Designing an antibody Fv against a DUF6471 domain-containing protein

Target, a DUF6471 domain-containing protein from Pseudomonadota: MGTMDWNKLASGMLKAELKRRNISYEQLVTLLNTIDVHETHASILNKMSRGAFQFAFFLQCAAAIGMTNLRLDDLAPTTPDAKSR

Starting Fv, numbered sequentially along each chain: VH: EVQLQESGPSLVKPSQTLSLTCSVTGDSVTSNIWSWIRKFPGNKLEYMGYIDKSGNTYYHPSLKSRISITRDTSKNQYYLQLNSVTTEDTATYYCASVQYRVWGAGTTVTVSS VL: DIVLTQSPATLSVTPGDSVSLSCRASQSVIVLFHWYQQKSHESPRLLIKYISTLASGIPSRFSGSGSGTDFTLSINSVETEDFGMYFCQQHNGFQITFGGGTKLEIK

In silico complex, binder last:
Amino acid sequence: MGTMDWNKLASGMLKAELKRRNISYEQLVTLLNTIDVHETHASILNKMSRGAFQFAFFLQCAAAIGMTNLRLDDLAPTTPDAKSR
Amino acid sequence: EVQLQESGPSLVKPSQTLSLTCSVTGDSVTSNIWSWIRKFPGNKLEYMGYIDKSGNTYYHPSLKSRISITRDTSKNQYYLQLNSVTTEDTATYYCASVQYRVWGAGTTVTVSS
Amino acid sequence: DIVLTQSPATLSVTPGDSVSLSCRASQSVIVLFHWYQQKSHESPRLLIKYISTLASGIPSRFSGSGSGTDFTLSINSVETEDFGMYFCQQHNGFQITFGGGTKLEIK
């Protein structure tokens, strides 16, 4: 049985939503700070690279960017492994 | 304790530029996110925009073509410029901390001939 | 933009009455919803943050509730210092909007 890369799926979901909204990581830091969530650009880079962040962080990002729903049938892997991305 | 104080002219003529200063004490102007908000006659509030810790600005779309928010770290101040004002820009202008949700006392600006 | 509609525009009450102020959003708002009070000749002050959390120093007679598009500020037993304007605010991405306000005045 193949193993799903859940960390890559988690970060990929956030990256896709940020891209759809045209929000950079620097802008995400600002939006999080406006809702009392104190993140840094370096921390965001690390969390997005590893994908091993807590679900609370996902919720903070969702609130900060105005995401009101998440569809579970959108969990299919969509981002291939590529060093140029 | 963070305190904010607005200063600037109380009267501006149509087509001129409205320029306001916010003096910040109790925090560095680079350590917070700072905003301008105005209250029109009739008590309608409009969030005009803010400047973040890195100096990037975010403006209300209806104002984007004529608003500028800037800062001066050596004076610990940030500024509002609103170009091409009309009588519809008559309001009380507040500076405010986004993260502390603390407001200045406000300054009333009348745009009139 | 998300439009916040407050009702009533003016609410006349006697001290000791309990009141509820309504704020309706044009589209769903998650938790980034706040209430401010502004008394005559004063700056606005934060009353309630994140729908239902009292701000520091705010008396327990104030409470907030709601979800989705419908939000309520309640004042249990209005005191004379409570008269003034009340504004709701929402935060959606980079956009922050306010309601039109409710004036709480003495009957």

All structures and outcomes here are computed, so experiments might tell a different story.

1. Q: What does light-chain p.Leu32Phe do in CDR-L1?

A: The mutant ranks worse than the starting design, which remains the baseline. Phenylalanine keeps leucine's contact with target Ile35 and adds target Ala63, while light-chain Ile30 shifts from target Thr68 to Ala63. The ring may be too bulky here.

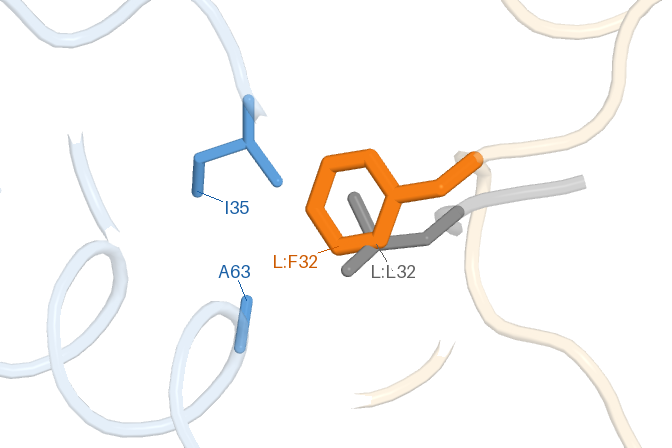
Light-chain p.Leu32Phe, with the old side chain gray, the new one orange, and target Ile35 and Ala63 blue. Throughout, dashed lines are the polar contacts of just the one model drawn; the text goes by what most predictions agree on, which may be fewer bonds.

2. Q: How do light-chain p.Ser28Asn and p.Phe94Tyr fare together?

A: The predicted effect is about neutral, and neither is kept. Position 28 loses a faint contact with target Thr68. In CDR-L3, tyrosine still meets target Leu31 but lets go of target Gln27. Elsewhere, light-chain Leu32 gains target Ala63 and heavy-chain Tyr58 loses target Thr30.

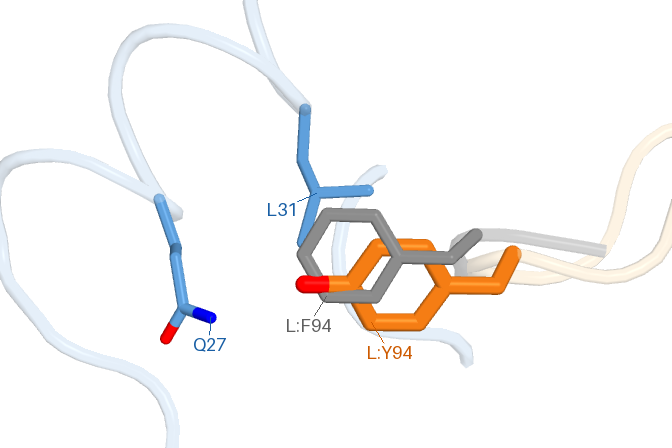
Light-chain p.Phe94Tyr beside target Gln27 and Leu31.

3. Q: What follows from light-chain p.Ile30Thr?

A: The predicted effect is positive, making this mutant the baseline. Isoleucine lay against target Thr68, whereas threonine settles against target Ala63 and Gly66, where a helix gives way to a loop. The smaller side chain probably fits this corner better. Light-chain Ser28 takes over the contact with target Thr68, and heavy-chain Lys53 gains a hydrogen bond to target His38.

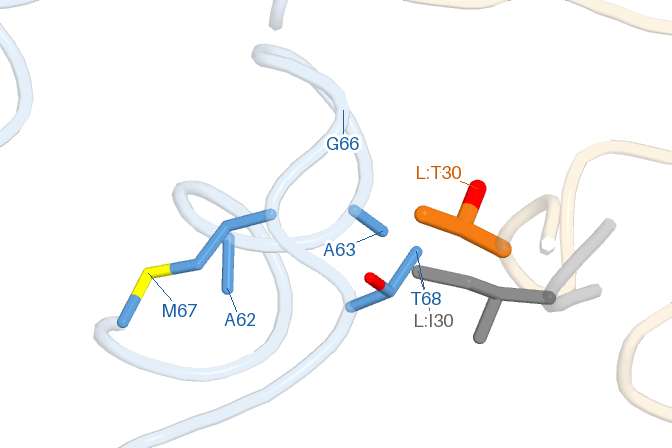
Light-chain p.Ile30Thr near target Ala63, Gly66 and Thr68.

4. Q: What happens with heavy-chain p.Tyr50Ser, p.Lys53His, p.Tyr58Asn and p.Val98His?

A: The mutant ranks far worse and is dropped. In the baseline, both tyrosines rest on target Thr30, the lysine bonds to target His38 and the valine meets target Thr34. Removing two rings plausibly strips away packing, but the mutant cannot be placed reliably, so its contacts are unknown.

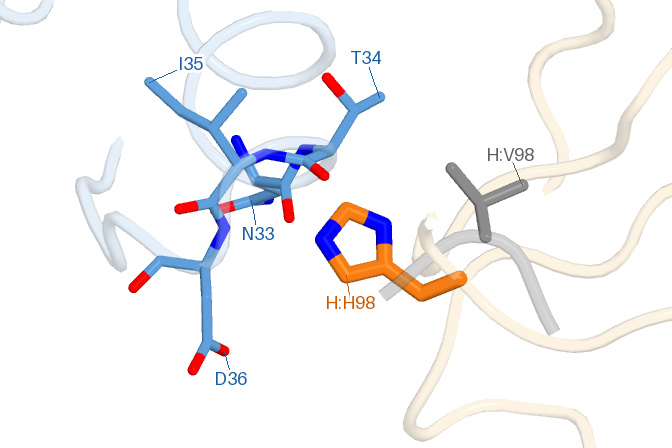
Heavy-chain p.Val98His, overlaid on the baseline pose, near target Thr34 and Asp36.

5. Q: What comes of heavy-chain p.Ile33His with light-chain p.Thr30Ile?

A: The predicted effect is strongly negative, and the baseline stands. Histidine trades contact with target Asn33 for packing and a backbone hydrogen bond at target Thr30. Light-chain Ile30 leaves target Ala63 and Gly66 for Thr68. Undoing mutant 3 probably accounts for some of the drop, though histidine's share is unknown.

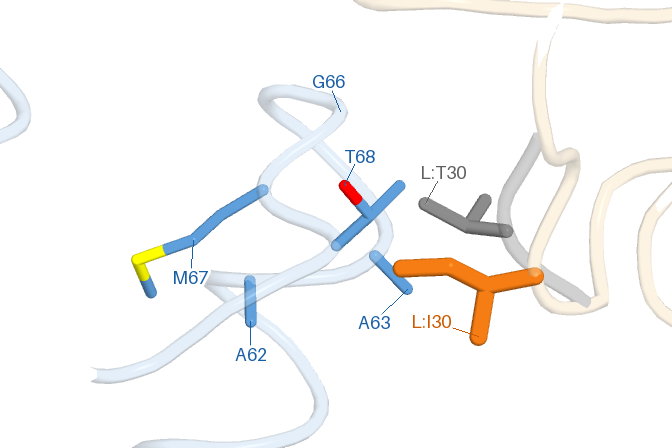
Light-chain p.Thr30Ile near target Ala63, Gly66 and Thr68.

6. Q: How do light-chain p.Leu32Ile and p.His91Gln compare with the baseline?

A: The pair ranks better and is carried forward. Isoleucine preserves the nonpolar contacts with target Ile35 and Ala63. Glutamine hydrogen-bonds to target Thr34, where histidine had no lasting contact in the baseline. That bond may outweigh one lost between the backbones of light-chain Gly93 and target Ala64, but neither swap is tested alone.

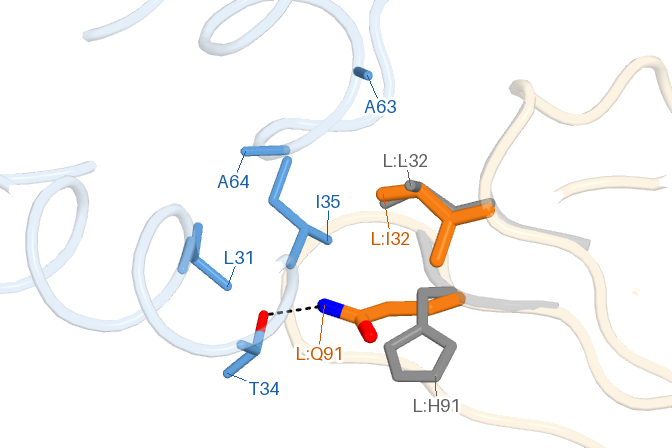
Light-chain p.Leu32Ile and p.His91Gln with target Thr34, Ile35 and Ala63.

7. Q: What does heavy-chain p.Gln99Gly do in CDR-H3?

A: The ranking hardly moves, so the baseline stays. Glutamine's hydrogen bond to the backbone of target Asn33 disappears, and glycine only grazes target Asp36. The bond seems to contribute little overall.

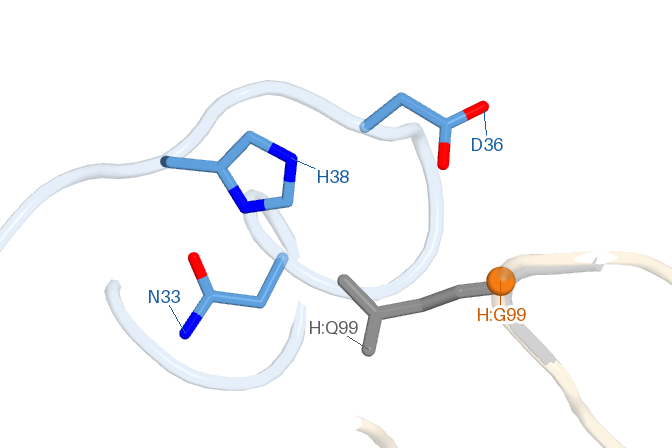
Heavy-chain p.Gln99Gly near target Asn33, Asp36 and His38.

8. Q: What is the effect of heavy-chain p.Val98Leu?

A: It is predicted to be negative, and valine stays. Both side chains touch target Thr34, but with leucine, heavy-chain Ile33 slips from target Thr34 to Thr30, and heavy-chain Asp52 and Tyr58 lose some packing. The longer side chain may disturb how its neighbours sit along the helix.

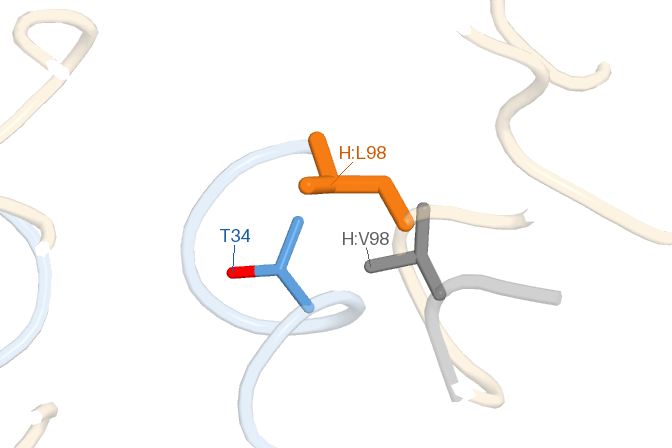
Heavy-chain p.Val98Leu beside target Thr34.

9. Q: What about heavy-chain p.Ile33Phe and p.Arg101Gln with light-chain p.Tyr50Asn and p.Gln91Asp?

A: This combination ranks far worse and is discarded. The original residues engage target Asn33 through Asp36, including arginine's salt bridge to that aspartate. Removing a positive charge and adding a negative one may suit this stretch poorly, but there is no trustworthy model of the complex to check.

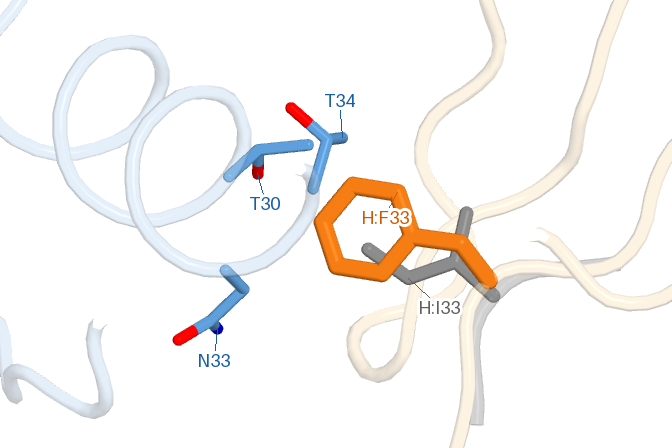
Heavy-chain p.Ile33Phe, overlaid on the baseline pose, with target Thr30, Asn33 and Thr34.

10. Q: How do heavy-chain p.Val98Ile and p.Arg101Gly fare alongside light-chain p.Gly93Val and p.Phe94Leu?

A: A large negative effect is predicted, and none is kept. Both heavy-chain positions disengage from target Thr34, and the salt bridge to target Asp36 vanishes. Light-chain Val93 gains packing against target Leu31 and Ile65, while light-chain Leu94 keeps target Leu31 but loses Gln27. Arginine's removal is a plausible cause, though it is not isolated.

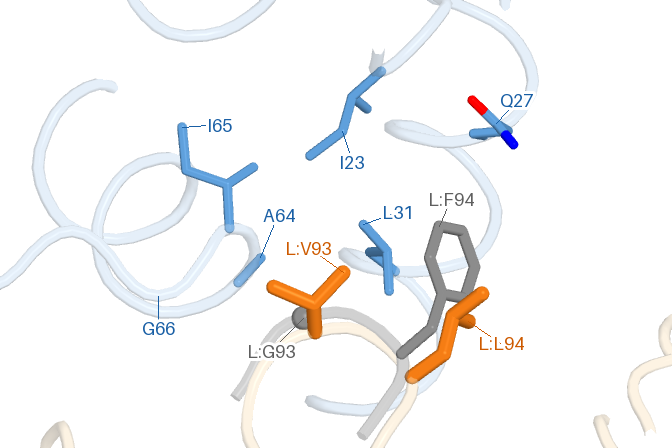
Light-chain p.Gly93Val and p.Phe94Leu with target Gln27, Leu31 and Ile65.

11. Q: What about heavy-chain p.Asn32Gly and p.Gln99Gly with light-chain p.Asn92Ser and p.Gly93Ala?

A: The mutant ranks better, and all four swaps enter the baseline. Where glycine only skimmed the surface, light-chain Ala93 nestles against target Ile65 and forms a backbone-to-backbone hydrogen bond with target Ala64. Its methyl group may steady the loop. The other new residues make little or no contact, and the position 99 swap was neutral alone, but alanine's role remains an inference.

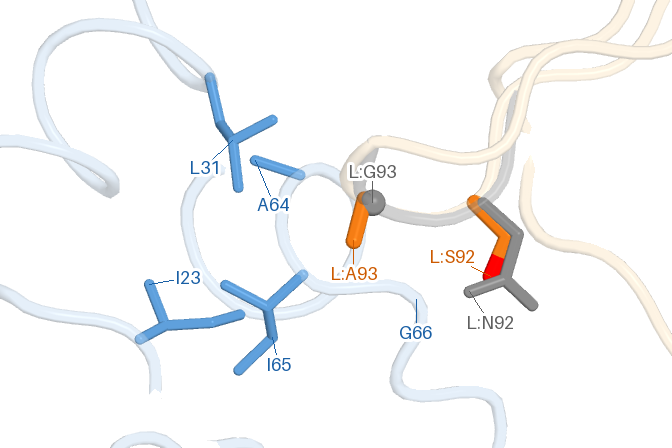
Light-chain p.Gly93Ala and p.Asn92Ser with target Ala64, Ile65 and Gly66.

12. Q: What do heavy-chain p.Ile33Gln and p.Lys53Met do together?

A: Their predicted effect is negative, leaving the baseline unchanged. Glutamine bonds to the backbone of target Thr30 but gives up isoleucine's contact with target Thr34. Methionine leans on target Asn33, which lysine only brushed. Light-chain Tyr50 and Gln91 lose their hydrogen bonds to the target, which may outweigh the gains.

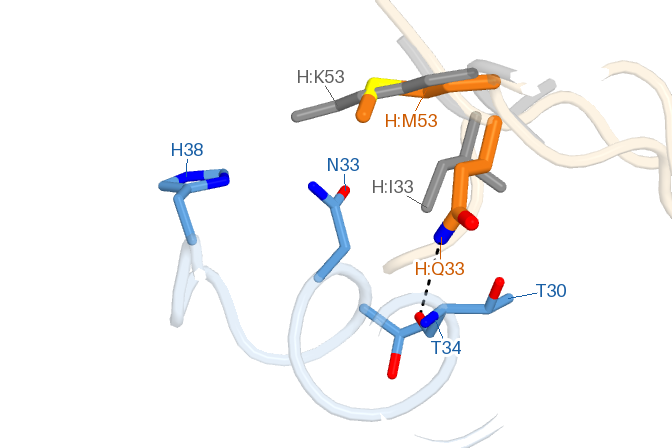
Heavy-chain p.Ile33Gln and p.Lys53Met with target Thr30, Asn33, Thr34 and His38.

13. Q: How does heavy-chain p.Ile33Leu fare with light-chain p.Phe94Ser?

A: The pair ranks worse and is set aside. Leucine holds target Asn33 but misses Thr34. Serine scarcely reaches target Leu31, whereas phenylalanine covered both it and target Gln27. Either loss of packing could be responsible.

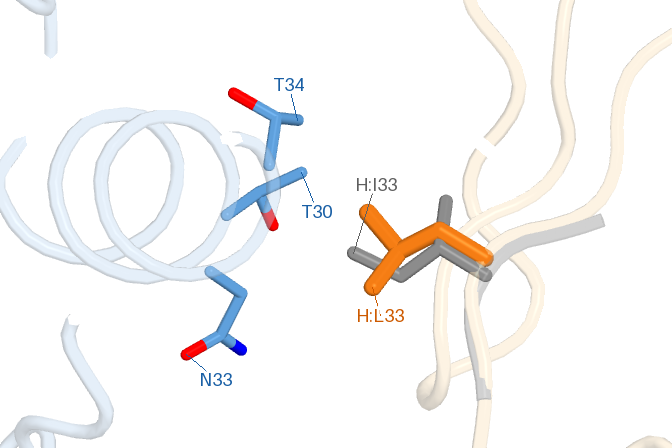
Heavy-chain p.Ile33Leu beside target Thr30, Asn33 and Thr34.

14. Q: What results from heavy-chain p.Gly99Met and p.Tyr100Leu with light-chain p.Val29Ile and p.Val31Tyr?

A: The mutant ranks far worse, so the baseline holds. Methionine lies against target Thr34 and Asp36, where glycine made only a glancing contact with the latter, while heavy-chain Ile33 and Tyr58 and light-chain Ser28 lose packing. The other swapped positions hardly meet the target before or after, and the contacts do not clearly explain so large a drop.

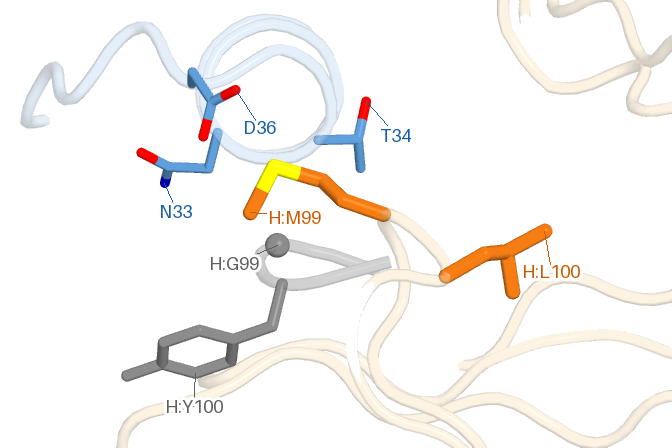
Heavy-chain p.Gly99Met and p.Tyr100Leu near target Asn33, Thr34 and Asp36.

15. Q: What happens with heavy-chain p.Tyr58Ser and light-chain p.Gln91His?

A: The prediction is negative, and neither swap is adopted. Serine loses tyrosine's contact with target Thr30. Histidine touches target Thr34 without glutamine's hydrogen bond, and light-chain Tyr50 loses its bond to the backbone of target Ile35. Like mutant 6, this suggests a preference for glutamine without isolating it.

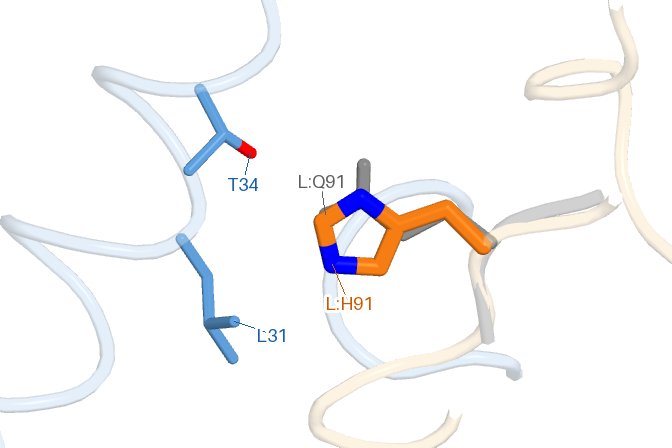
Light-chain p.Gln91His beside target Leu31 and Thr34.

16. Q: What do heavy-chain p.Asp52Tyr and p.Lys53Phe do in CDR-H2?

A: The predicted effect is strongly negative, and both are rejected. In the baseline, aspartate hydrogen-bonds to target Thr30 and lysine brushes target Asn33 and His38. Two rings may crowd this helix face, but the mutant's placement is too uncertain to tell.

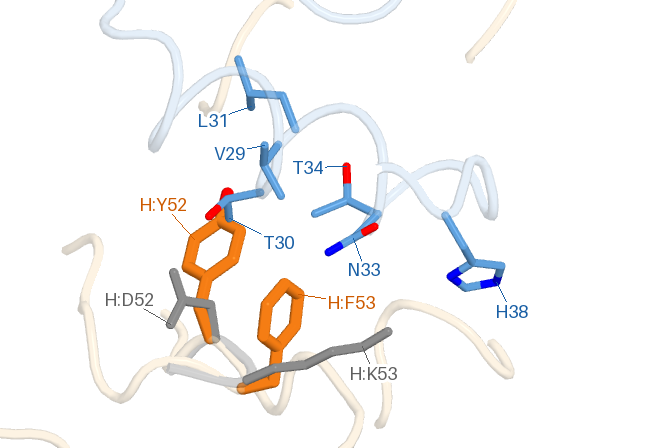
Heavy-chain p.Asp52Tyr and p.Lys53Phe, overlaid on the baseline pose, near target Thr30, Asn33 and His38.

The best design overall is mutant 11, which ranks far better than the start and has a confidently predicted interface. It carries heavy-chain p.Asn32Gly and p.Gln99Gly, plus light-chain p.Ile30Thr, p.Leu32Ile, p.His91Gln, p.Asn92Ser and p.Gly93Ala.

Final Fv: VH: EVQLQESGPSLVKPSQTLSLTCSVTGDSVTSGIWSWIRKFPGNKLEYMGYIDKSGNTYYHPSLKSRISITRDTSKNQYYLQLNSVTTEDTATYYCASVGYRVWGAGTTVTVSS VL: DIVLTQSPATLSVTPGDSVSLSCRASQSVTVIFHWYQQKSHESPRLLIKYISTLASGIPSRFSGSGSGTDFTLSINSVETEDFGMYFCQQQSAFQITFGGGTKLEIK

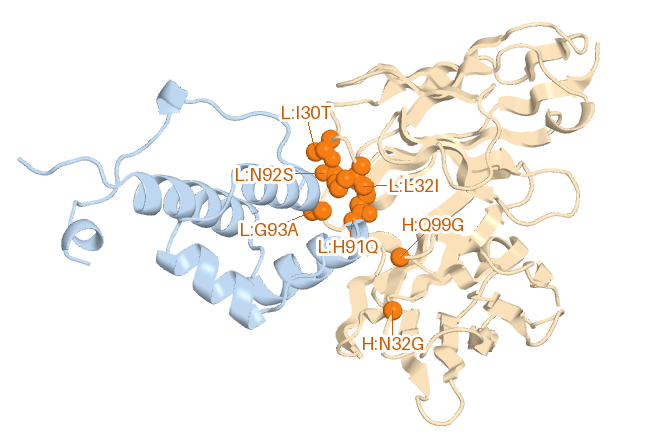
The final complex, with the target pale blue, the binder pale orange and side chains that differ from the start as orange spheres.

What does this target want from a binder? Along its helix from Glu26 to Ile35, the predictions favor close packing combined with hydrogen bonds. Aromatic heavy-chain Tyr50 and Tyr58 and light-chain Phe94 supply packing, as do the compact, branched heavy-chain Ile33 and Val98 and light-chain Ile32. Heavy-chain Asp52 and Asn56 and light-chain Tyr50 and Gln91 supply the bonds, and positively charged heavy-chain Arg101 pairs with target Asp36. Around target Ala63 to Gly66, the predictions favor small side chains: threonine at light-chain 30 and, less certainly, alanine at light-chain 93.

They disfavor phenylalanine at light-chain 32 and leucine at heavy-chain 98. On the evidence of combined swaps only, they also argue against replacing heavy-chain Ile33 or Arg101, trading the interface rings for small polar residues, or putting rings at heavy-chain 52 and 53.